The binder covers a mostly helical surface of a putative restriction and modification system specificity protein from Lactobacillales, where exposed hydrophobic side chains lie among charged ones, bordered by loops.

Target sequence: MFQISNTKSFNKDRLTRVNEEKYPYVTRTSINNGVWGYTGFVNSENINSAKTFSLGLLQMDFFYQKEAWYAGQFVRKIIPKFEINDILALYFSGILNKQKSLLLSVLVREVDDTFNNIEINLPVYNTGNIAFDYMEAYIKELEAERIKALETYLQATGLNSYVLSDEERQLVESFRKNGGGD

The starting design, a 68-residue minibinder with three helices: MREPFLKLFARFVAEKPKMSRSEAYDKISEIMYEIQKMKESGEISDEEFKRLVKLFARAFIAYLKSLQ

Backbone model:
Amino acid sequence: MFQISNTKSFNKDRLTRVNEEKYPYVTRTSINNGVWGYTGFVNSENINSAKTFSLGLLQMDFFYQKEAWYAGQFVRKIIPKFEINDILALYFSGILNKQKSLLLSVLVREVDDTFNNIEINLPVYNTGNIAFDYMEAYIKELEAERIKALETYLQATGLNSYVLSDEERQLVESFRKNGGGD
Amino acid sequence: MREPFLKLFARFVAEKPKMSRSEAYDKISEIMYEIQKMKESGEISDEEFKRLVKLFARAFIAYLKSLQ
Repeated sequence: MFQISNTKSFNKDRLTRVNEEKYPYVTRTSINNGVWGYTGFVNSENINSAKTFSLGLLQMDFFYQKEAWYAGQFVRKIIPKFEINDILALYFSGILNKQKSLLLSVLVREVDDTFNNIEINLPVYNTGNIAFDYMEAYIKELEAERIKALETYLQATGLNSYVLSDEERQLVESFRKNGGGD
Repeated sequence: MREPFLKLFARFVAEKPKMSRSEAYDKISEIMYEIQKMKESGEISDEEFKRLVKLFARAFIAYLKSLQ
């Protein structure tokens, strides 16, 4: 299902602030989707393809990288052998991050072999084909449950009003003006 | 550094984000964790905490519904 590969990493001193800073620079951090910051184009040799996962070798966190990205040291690239989309990426993020404790239990030099030997259970149709449509429906159902839980929370706390206070409106407006975009 | 997370989420809401669903779920979790830590440290008042939680919960619900 997935291929694990080394990244062609480089240090932060090669990042550029010239041109648009649109490429994620992914490190071993466990926050912000593994993204330390953003950089402009550096080169074609070190770039990692969009629609892959990063694996930081500190906490063994898997993050889906929707866009092409650059890597710091000790970051692996996890390449799907199938066409992945944004919804399937959530499903497989759950499966991959369940392997965190196993990967933390081995030496760093053993991580690639350990990953390659992991067996995962996937839903299949009676034809033996992987049931990607079922996985997508499952994720969509979990999203619907999340929305319901948040709405219930807001109702239970008395915070279900749709009218923004003046302070809330000003906060959103200040970020919209600075964030730009249509 | 916690203020950059709040600014980042507000841009997420205002910019109709181009981030993946995975990024959005992670970012909301990170923001809620940081808001909780700021309350625990006393950096924000209970009233500021309640206001921020309400704002981000509403924004995230709207975001999720826009994907459906």

All structures and outcomes here are predictions, and real binding may differ. Each mutant is compared with the parent, the best design so far. Substituted residues are the binder's, and the partners they touch are the target's.

## Mutant 1

Helix 1 takes p.Ala14Phe and p.Glu15Ala, and helix 3 p.Ala57Glu. Ala14 rests on Arg176, Glu15 has no steady partner, and Ala57 grazes Leu154.

The mutant ranks lower, with no reliable placement. Either alanine site may lack room for a larger side chain.

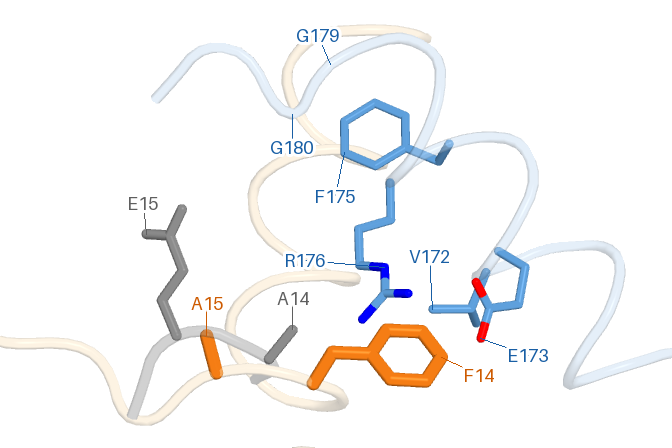
p.Ala14Phe and p.Glu15Ala near target Phe175 and Arg176, with old side chains gray, new ones orange and target residues blue. The close-ups each come from a single predicted structure, whose polar contacts are dashed; the discussion ignores those that don't recur across predictions.

## Mutant 2

Here p.Ala10Lys in helix 1 joins p.Glu23Gln and p.Asp26Asn in helix 2. Ala10 contacts Phe175, Glu23 contacts Asn33, and Asp26 brushes Asn33 and Phe63.

This combination is far superior by the score and becomes the parent. Lys10 skims Glu167 and Leu171, Gln23 keeps Asn33, and Asn26 has no steady partner. The binder shifts, setting its Phe9 and Phe12 against target Phe175, though its Arg21 loses a salt bridge to Asp86. The added aromatic packing may explain the gain.

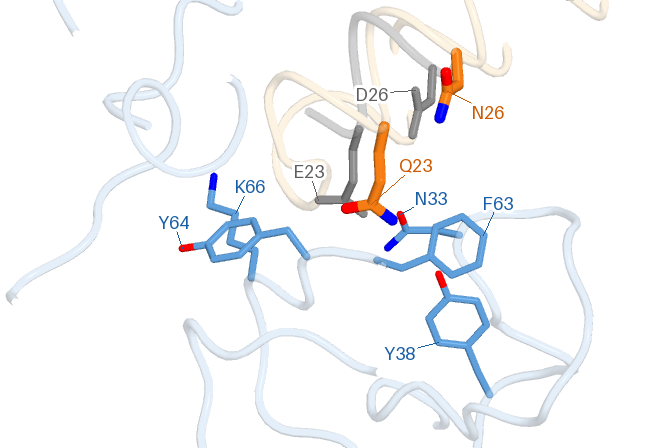
p.Glu23Gln and p.Asp26Asn near target Asn33 and Phe63.

## Mutant 3

The substitutions are p.Leu6Phe in helix 1, p.Arg58Lys and p.Lys65Arg in helix 3, and terminal p.Gln68Trp. Leu6 grazes Glu167 and Leu171, Arg58 lies on Leu164 and Val172, Lys65 pairs with Glu151, and Gln68 brushes Ile147.

It underperforms badly in silico and cannot be placed confidently. Charges are conserved, so added bulk is a possible cause.

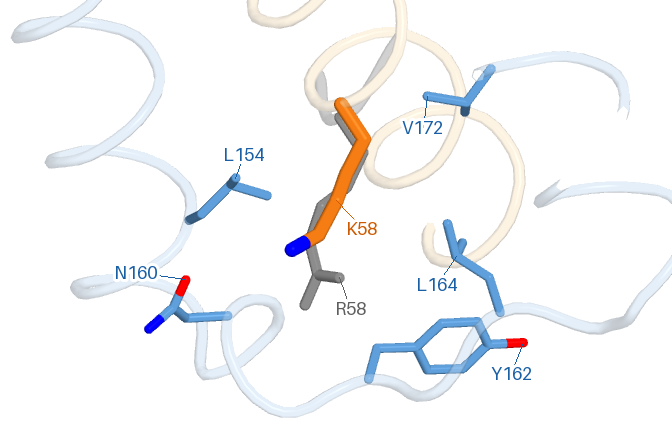
p.Arg58Lys near target Leu164 and Val172.

## Mutant 4

This mutant pairs p.Phe9Met in helix 1 with p.Arg21Tyr in helix 2. Phe9 covers Leu171 and Phe175, while Arg21 contacts Asp86 and Ile87 and forms a salt bridge with Glu143.

It ranks far lower, without a dependable pose. Losing either the ring over a hydrophobic patch or the charge between two acids could be responsible.

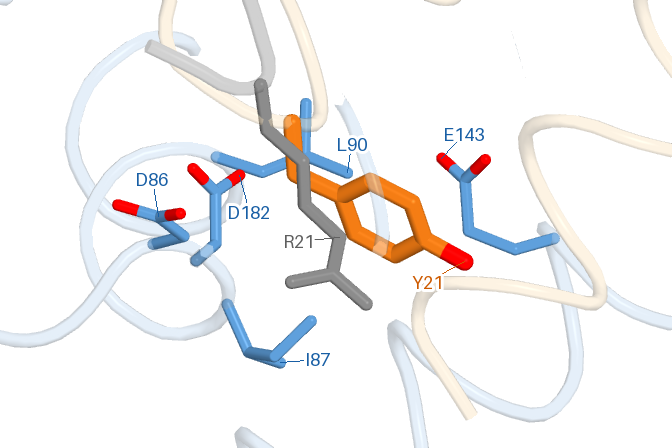
p.Arg21Tyr near target Asp86 and Glu143.

## Mutant 5

Helix 2 receives p.Arg21Met and p.Lys27Ile, and helix 3 p.Leu64Val. Arg21 sits between Asp86 and Glu143, Lys27 grazes Asn32, and Leu64 nestles against Glu143, Arg146 and Ile147.

The result is far inferior by the score, its placement uncertain. Methionine cannot form a salt bridge, and valine may be too short to replace the leucine.

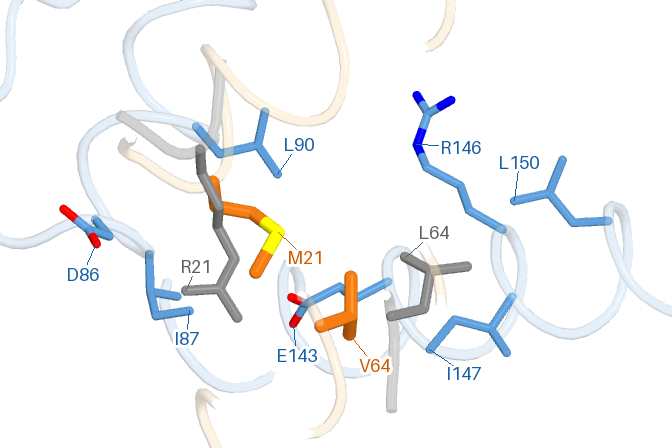
p.Arg21Met and p.Leu64Val near target Asp86, Glu143 and Ile147.

## Mutant 6

Next come p.Ser22Lys and p.Gln23Tyr in helix 2, with p.Ala62Gln in helix 3. Ser22 brushes Leu90, Gln23 meets Asn33, and Ala62 fits against Val172, Phe175 and Arg176.

The mutant ranks far lower and finds no convincing pose. All three side chains grow, and crowding seems likeliest at the closely surrounded position 62.

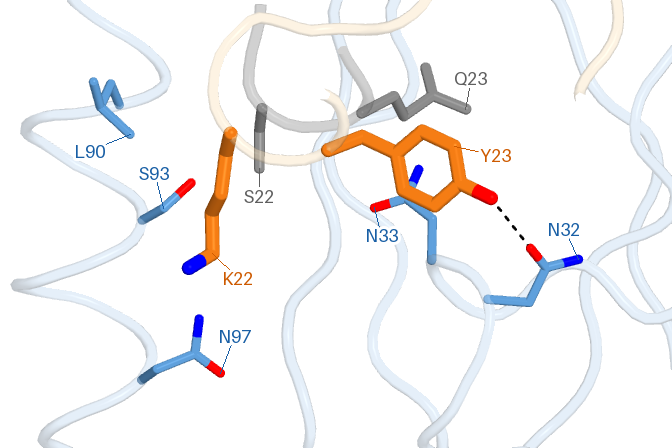
p.Gln23Tyr and p.Ser22Lys near target Asn33 and Leu90.

## Mutant 7

This set combines p.Ser20Gln, in the first connecting loop, with p.Arg21Met, p.Phe60Tyr and p.Lys65Gln. Ser20 touches Tyr64 and Lys66, and Arg21 pairs with Glu143. On helix 3, Phe60 lies against Arg146 and Leu150, and Lys65 pairs with Glu151.

In silico it underperforms severely, with no trustworthy pose. Removing two salt bridges to target glutamates is a plausible cause.

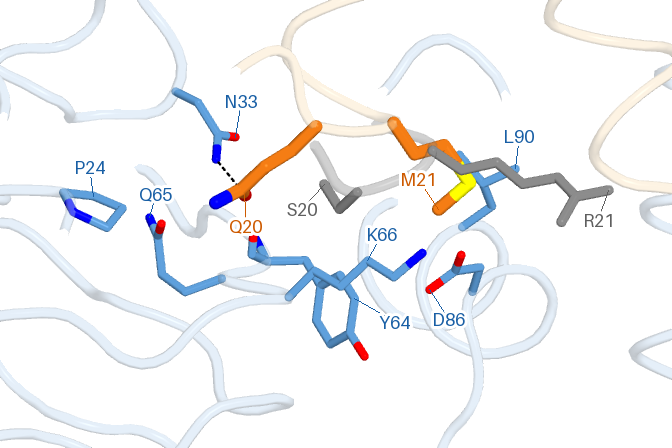
p.Ser20Gln and p.Arg21Met near target Tyr64, Lys66 and Asp86.

## Mutant 8

Two acids enter, p.Pro17Asp late in helix 1 and p.Phe60Glu in helix 3. Pro17 just reaches Lys66 and Asp182, while Phe60 leans on Arg146 and Leu150.

The pair ranks higher and is carried forward. Asp17 hydrogen-bonds to Asn178, including its backbone. Glu60 forms a salt bridge with Arg146 while still touching Leu150, so it seems to suit both the charged and the nonpolar neighbour. Either substitution could supply the gain.

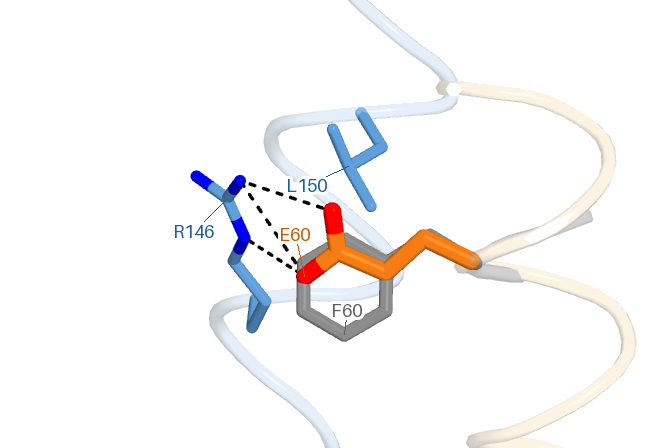
p.Phe60Glu beside target Arg146 and Leu150.

## Mutant 9

Helix 1 takes p.Val13Ala and p.Lys18Arg, and helix 3 p.Lys54Ala and p.Arg58Lys. Val13 contacts Ser174 and Phe175, Lys18 grazes Lys66 and Glu67, and Lys54 lies on Tyr153 and Leu159. Arg58 touches Leu154, Leu164 and Val172 and hydrogen-bonds to the Leu159 backbone.

This mutant outperforms the parent in silico and replaces it. Arg18 forms a salt bridge with Glu67 and a hydrogen bond to the Lys22 backbone, and binder Arg21 regains its salt bridge to Asp86. Ala13 keeps Ser174, Ala54 keeps Leu159, and Lys58 retains the hydrophobic contacts. The new polar links probably help, and p.Arg58Lys, also present in mutant 3, is tolerated here.

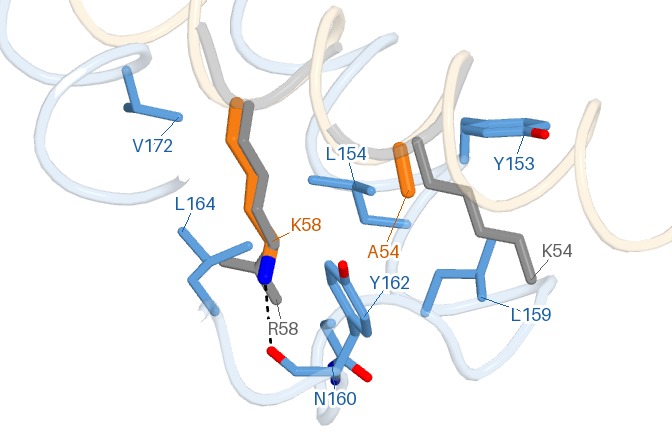
p.Arg58Lys and p.Lys54Ala near target Leu154, Leu159 and Val172.

## Mutant 10

Now p.Lys10Val in helix 1 accompanies p.Ala62Trp and p.Tyr63Phe in helix 3. Lys10 touches Leu171, Ala62 touches Arg176, and Tyr63 rests on Phe175 and Lys177.

The score puts it far below the parent. Val10 loses contact, Phe63 keeps both partners, and Trp62 spreads over Val172, Glu173 and Arg176. As in mutant 6, position 62 may be too tight for a large residue.

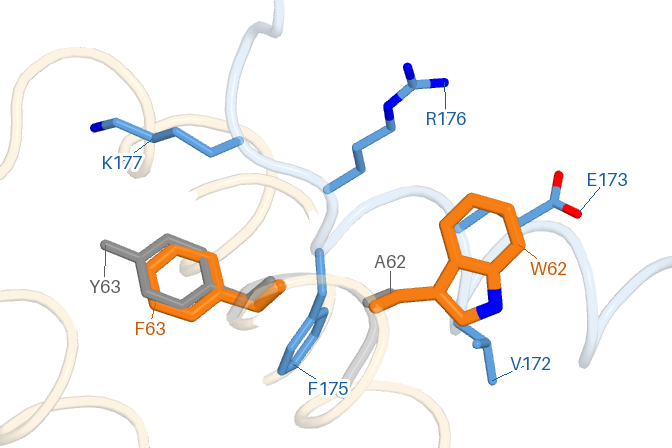
p.Tyr63Phe and p.Ala62Trp near target Phe175, Arg176 and Lys177.

## Mutant 11

Alongside p.Arg21Tyr, helix 3 receives p.Ala57Trp, p.Glu60Trp and p.Leu67Ala. Arg21 bridges Asp86 and Glu143, Ala57 touches Leu154, Glu60 pairs with Arg146, and Leu67 meets Lys177.

The mutant ranks far lower. Trp57 reaches Leu150, Tyr153 and Leu154, and Ala67 keeps Lys177, but the salt bridges from positions 21 and 60 vanish, and binder Tyr25 loses Leu90 and Glu143. Extra hydrophobic packing apparently cannot compensate.

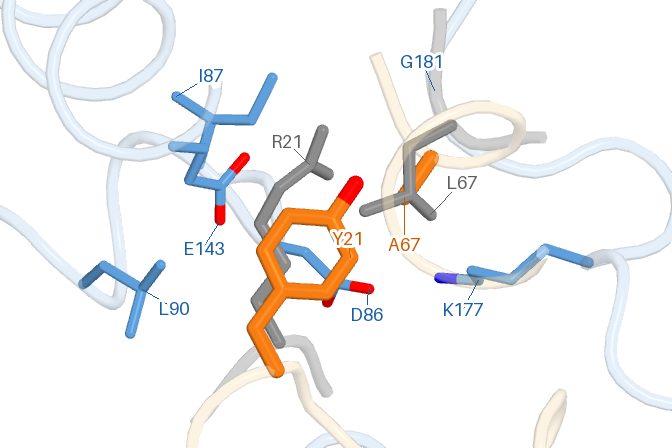
p.Arg21Tyr and p.Leu67Ala with target Asp86, Glu143 and Lys177.

## Mutant 12

The substitutions are p.Ser22Gln in helix 2 and p.Lys50Arg in helix 3, where the old residues graze Leu90 and Leu159, respectively.

The ranking is essentially unchanged, and the parent stays. Gln22 settles on Leu90, Arg50 remains marginal, and binder Phe9 loses Leu171. Both substituted sites appear peripheral.

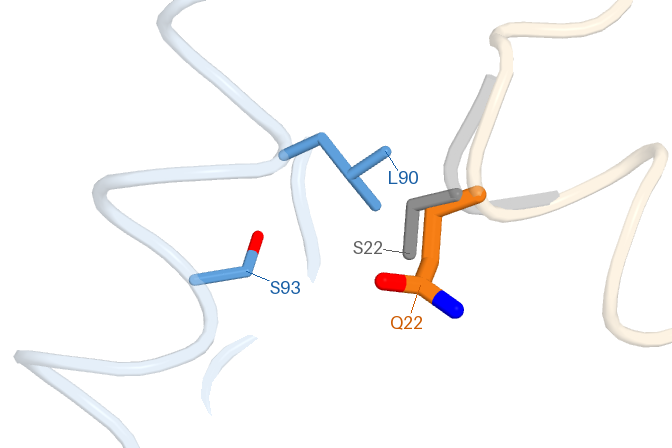
p.Ser22Gln near target Leu90 and Ser93.

## Mutant 13

In the loop, p.Ser20Tyr replaces a contact with Tyr64 and Lys66. On helix 3, p.Lys58Leu alters the residue over Leu154, Leu164 and Val172, and p.Glu60Gln the partner of Arg146.

By the score it is far inferior. Leu58 keeps its neighbours, but neutral Gln60 loses the salt bridge. Tyr20 retains only Tyr64, and binder Met19 and Arg21 lose backbone hydrogen bonds to Lys66 and Asp86, suggesting that the ring displaces the loop.

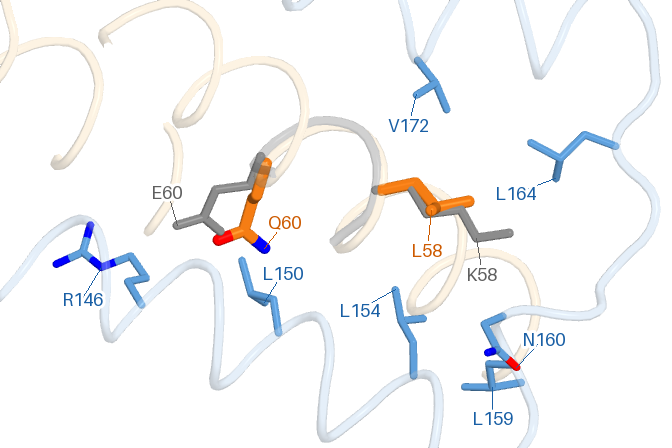
p.Lys58Leu and p.Glu60Gln near target Arg146, Leu150 and Leu154.

## Mutant 14

This mutant carries p.Phe9Ile, p.Ser20Tyr and, on helix 3, p.Lys50Val and p.Leu64Glu. Phe9 covers Leu171 and Phe175, Ser20 meets Tyr64 and Lys66, Lys50 grazes Leu159, and Leu64 contacts Glu143, Arg146 and Ile147.

It underperforms heavily in silico, leaving no credible pose. Among several suspects, Glu64 would put an acid beside target Glu143.

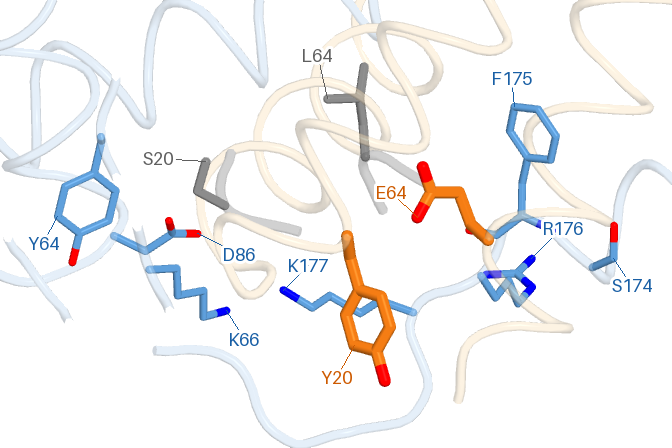
p.Leu64Glu and p.Ser20Tyr laid onto the parent's pose, with target Tyr64, Lys66 and Phe175.

## Mutant 15

Both p.Asp46Glu and p.Phe49Tyr fall early in helix 3, where neither old residue has a steady partner.

The mutant ranks about level, and the parent is kept. Neither new residue engages the target, which may explain the tie, although binder Glu47 and Arg51 gain hydrogen bonds to Tyr162 and the Val163 backbone.

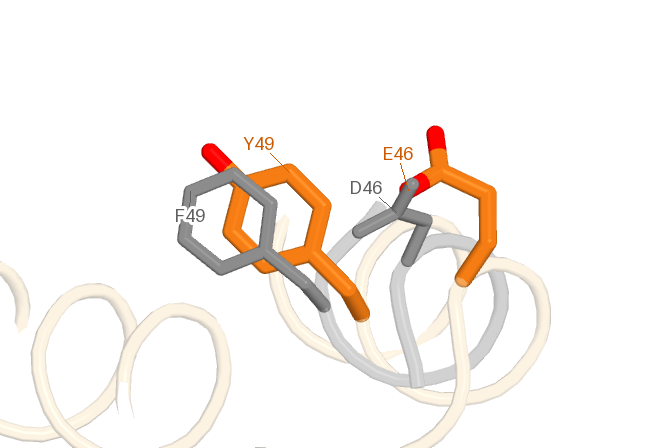
p.Asp46Glu and p.Phe49Tyr, with no target residue close enough to draw.

## Mutant 16

The end of helix 1 takes p.Lys16Tyr and p.Asp17Ser. Lys16 hydrogen-bonds to the backbone of Ser174 and Arg176, and Asp17 to Asn178.

This pair ranks far lower. Tyr16 touches only Phe175, Ser17 scarcely reaches Asn178, and binder Arg18 loses its salt bridge to Glu67. The hydrogen bonds probably anchor this whole segment.

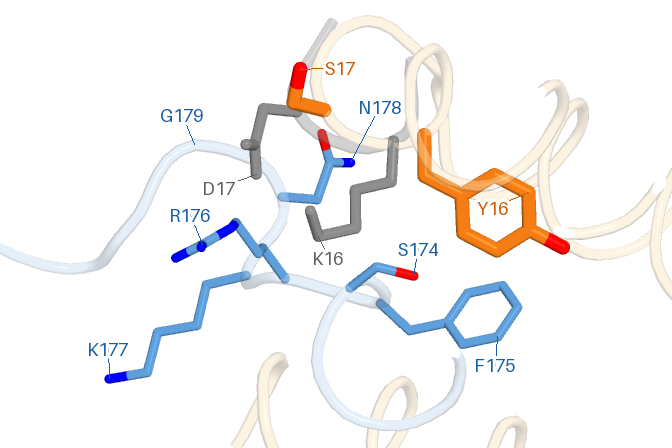
p.Lys16Tyr and p.Asp17Ser beside target Ser174, Phe175, Arg176 and Asn178.

## Mutant 17

Two tyrosines are introduced, p.Phe9Tyr and p.Arg21Tyr. Phe9 lies on Leu171 and Phe175, and Arg21 bridges Asp86 and Glu143.

The outcome is far inferior by the score. Both tyrosines keep their packing partners, but Tyr21 forms neither salt bridge nor the backbone hydrogen bond to Asp86. That is the likelier cause, though the hydroxyl at position 9 may contribute.

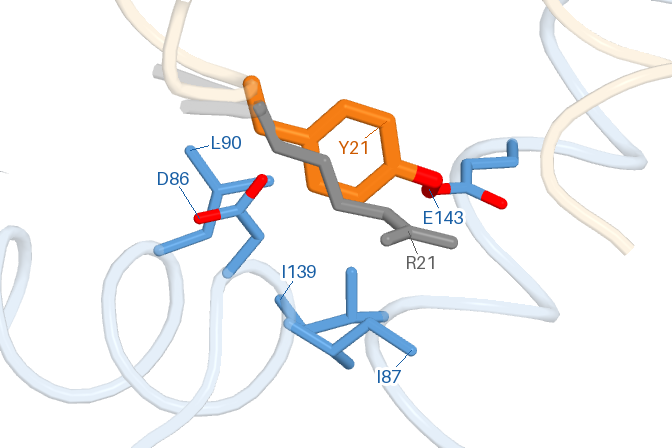
p.Arg21Tyr near target Asp86, Leu90 and Glu143.

## What this target wants

The best design is mutant 9, which includes the substitutions of mutants 2 and 8. It ranks far higher than the start, with a confidently predicted interface.

Final sequence: MREPFLKLFKRFAAEKDRMSRSQAYNKISEIMYEIQKMKESGEISDEEFKRLVALFAKAEIAYLKSLQ

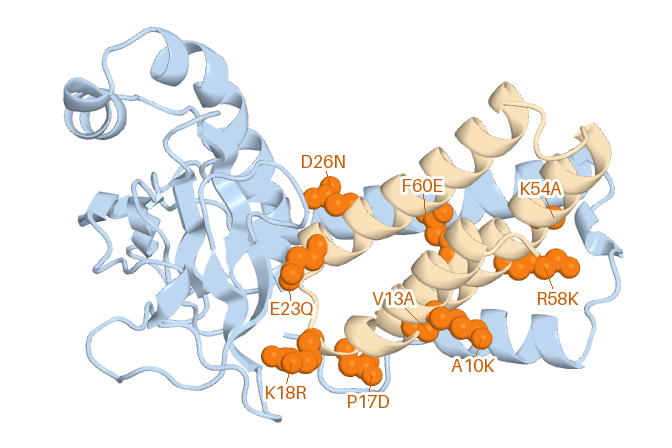
The final complex, with the target pale blue, the binder pale orange and side chains that differ from the start as orange spheres.

The predictions favor a hydrophobic core, with binder Phe9, Phe12 and Tyr63 around target Phe175, and binder Ile61 and Leu64 along the helix bearing target Ile147 and Leu150. Around it they favor matched charges: binder Arg21 with target Asp86 and Glu143, Glu60 with Arg146, Arg18 with Glu67, and Lys65 with Glu151. Binder Lys16 and Asp17 add hydrogen bonds to the target stretch from Ser174 to Asn178.

They disfavor neutralizing these charges, replacing binder Phe9 or Leu64, and enlarging the small residues at binder positions 20, 57 and 62, even when bulk adds contacts. Every mutant changes several residues, so these preferences remain inferences from combinations.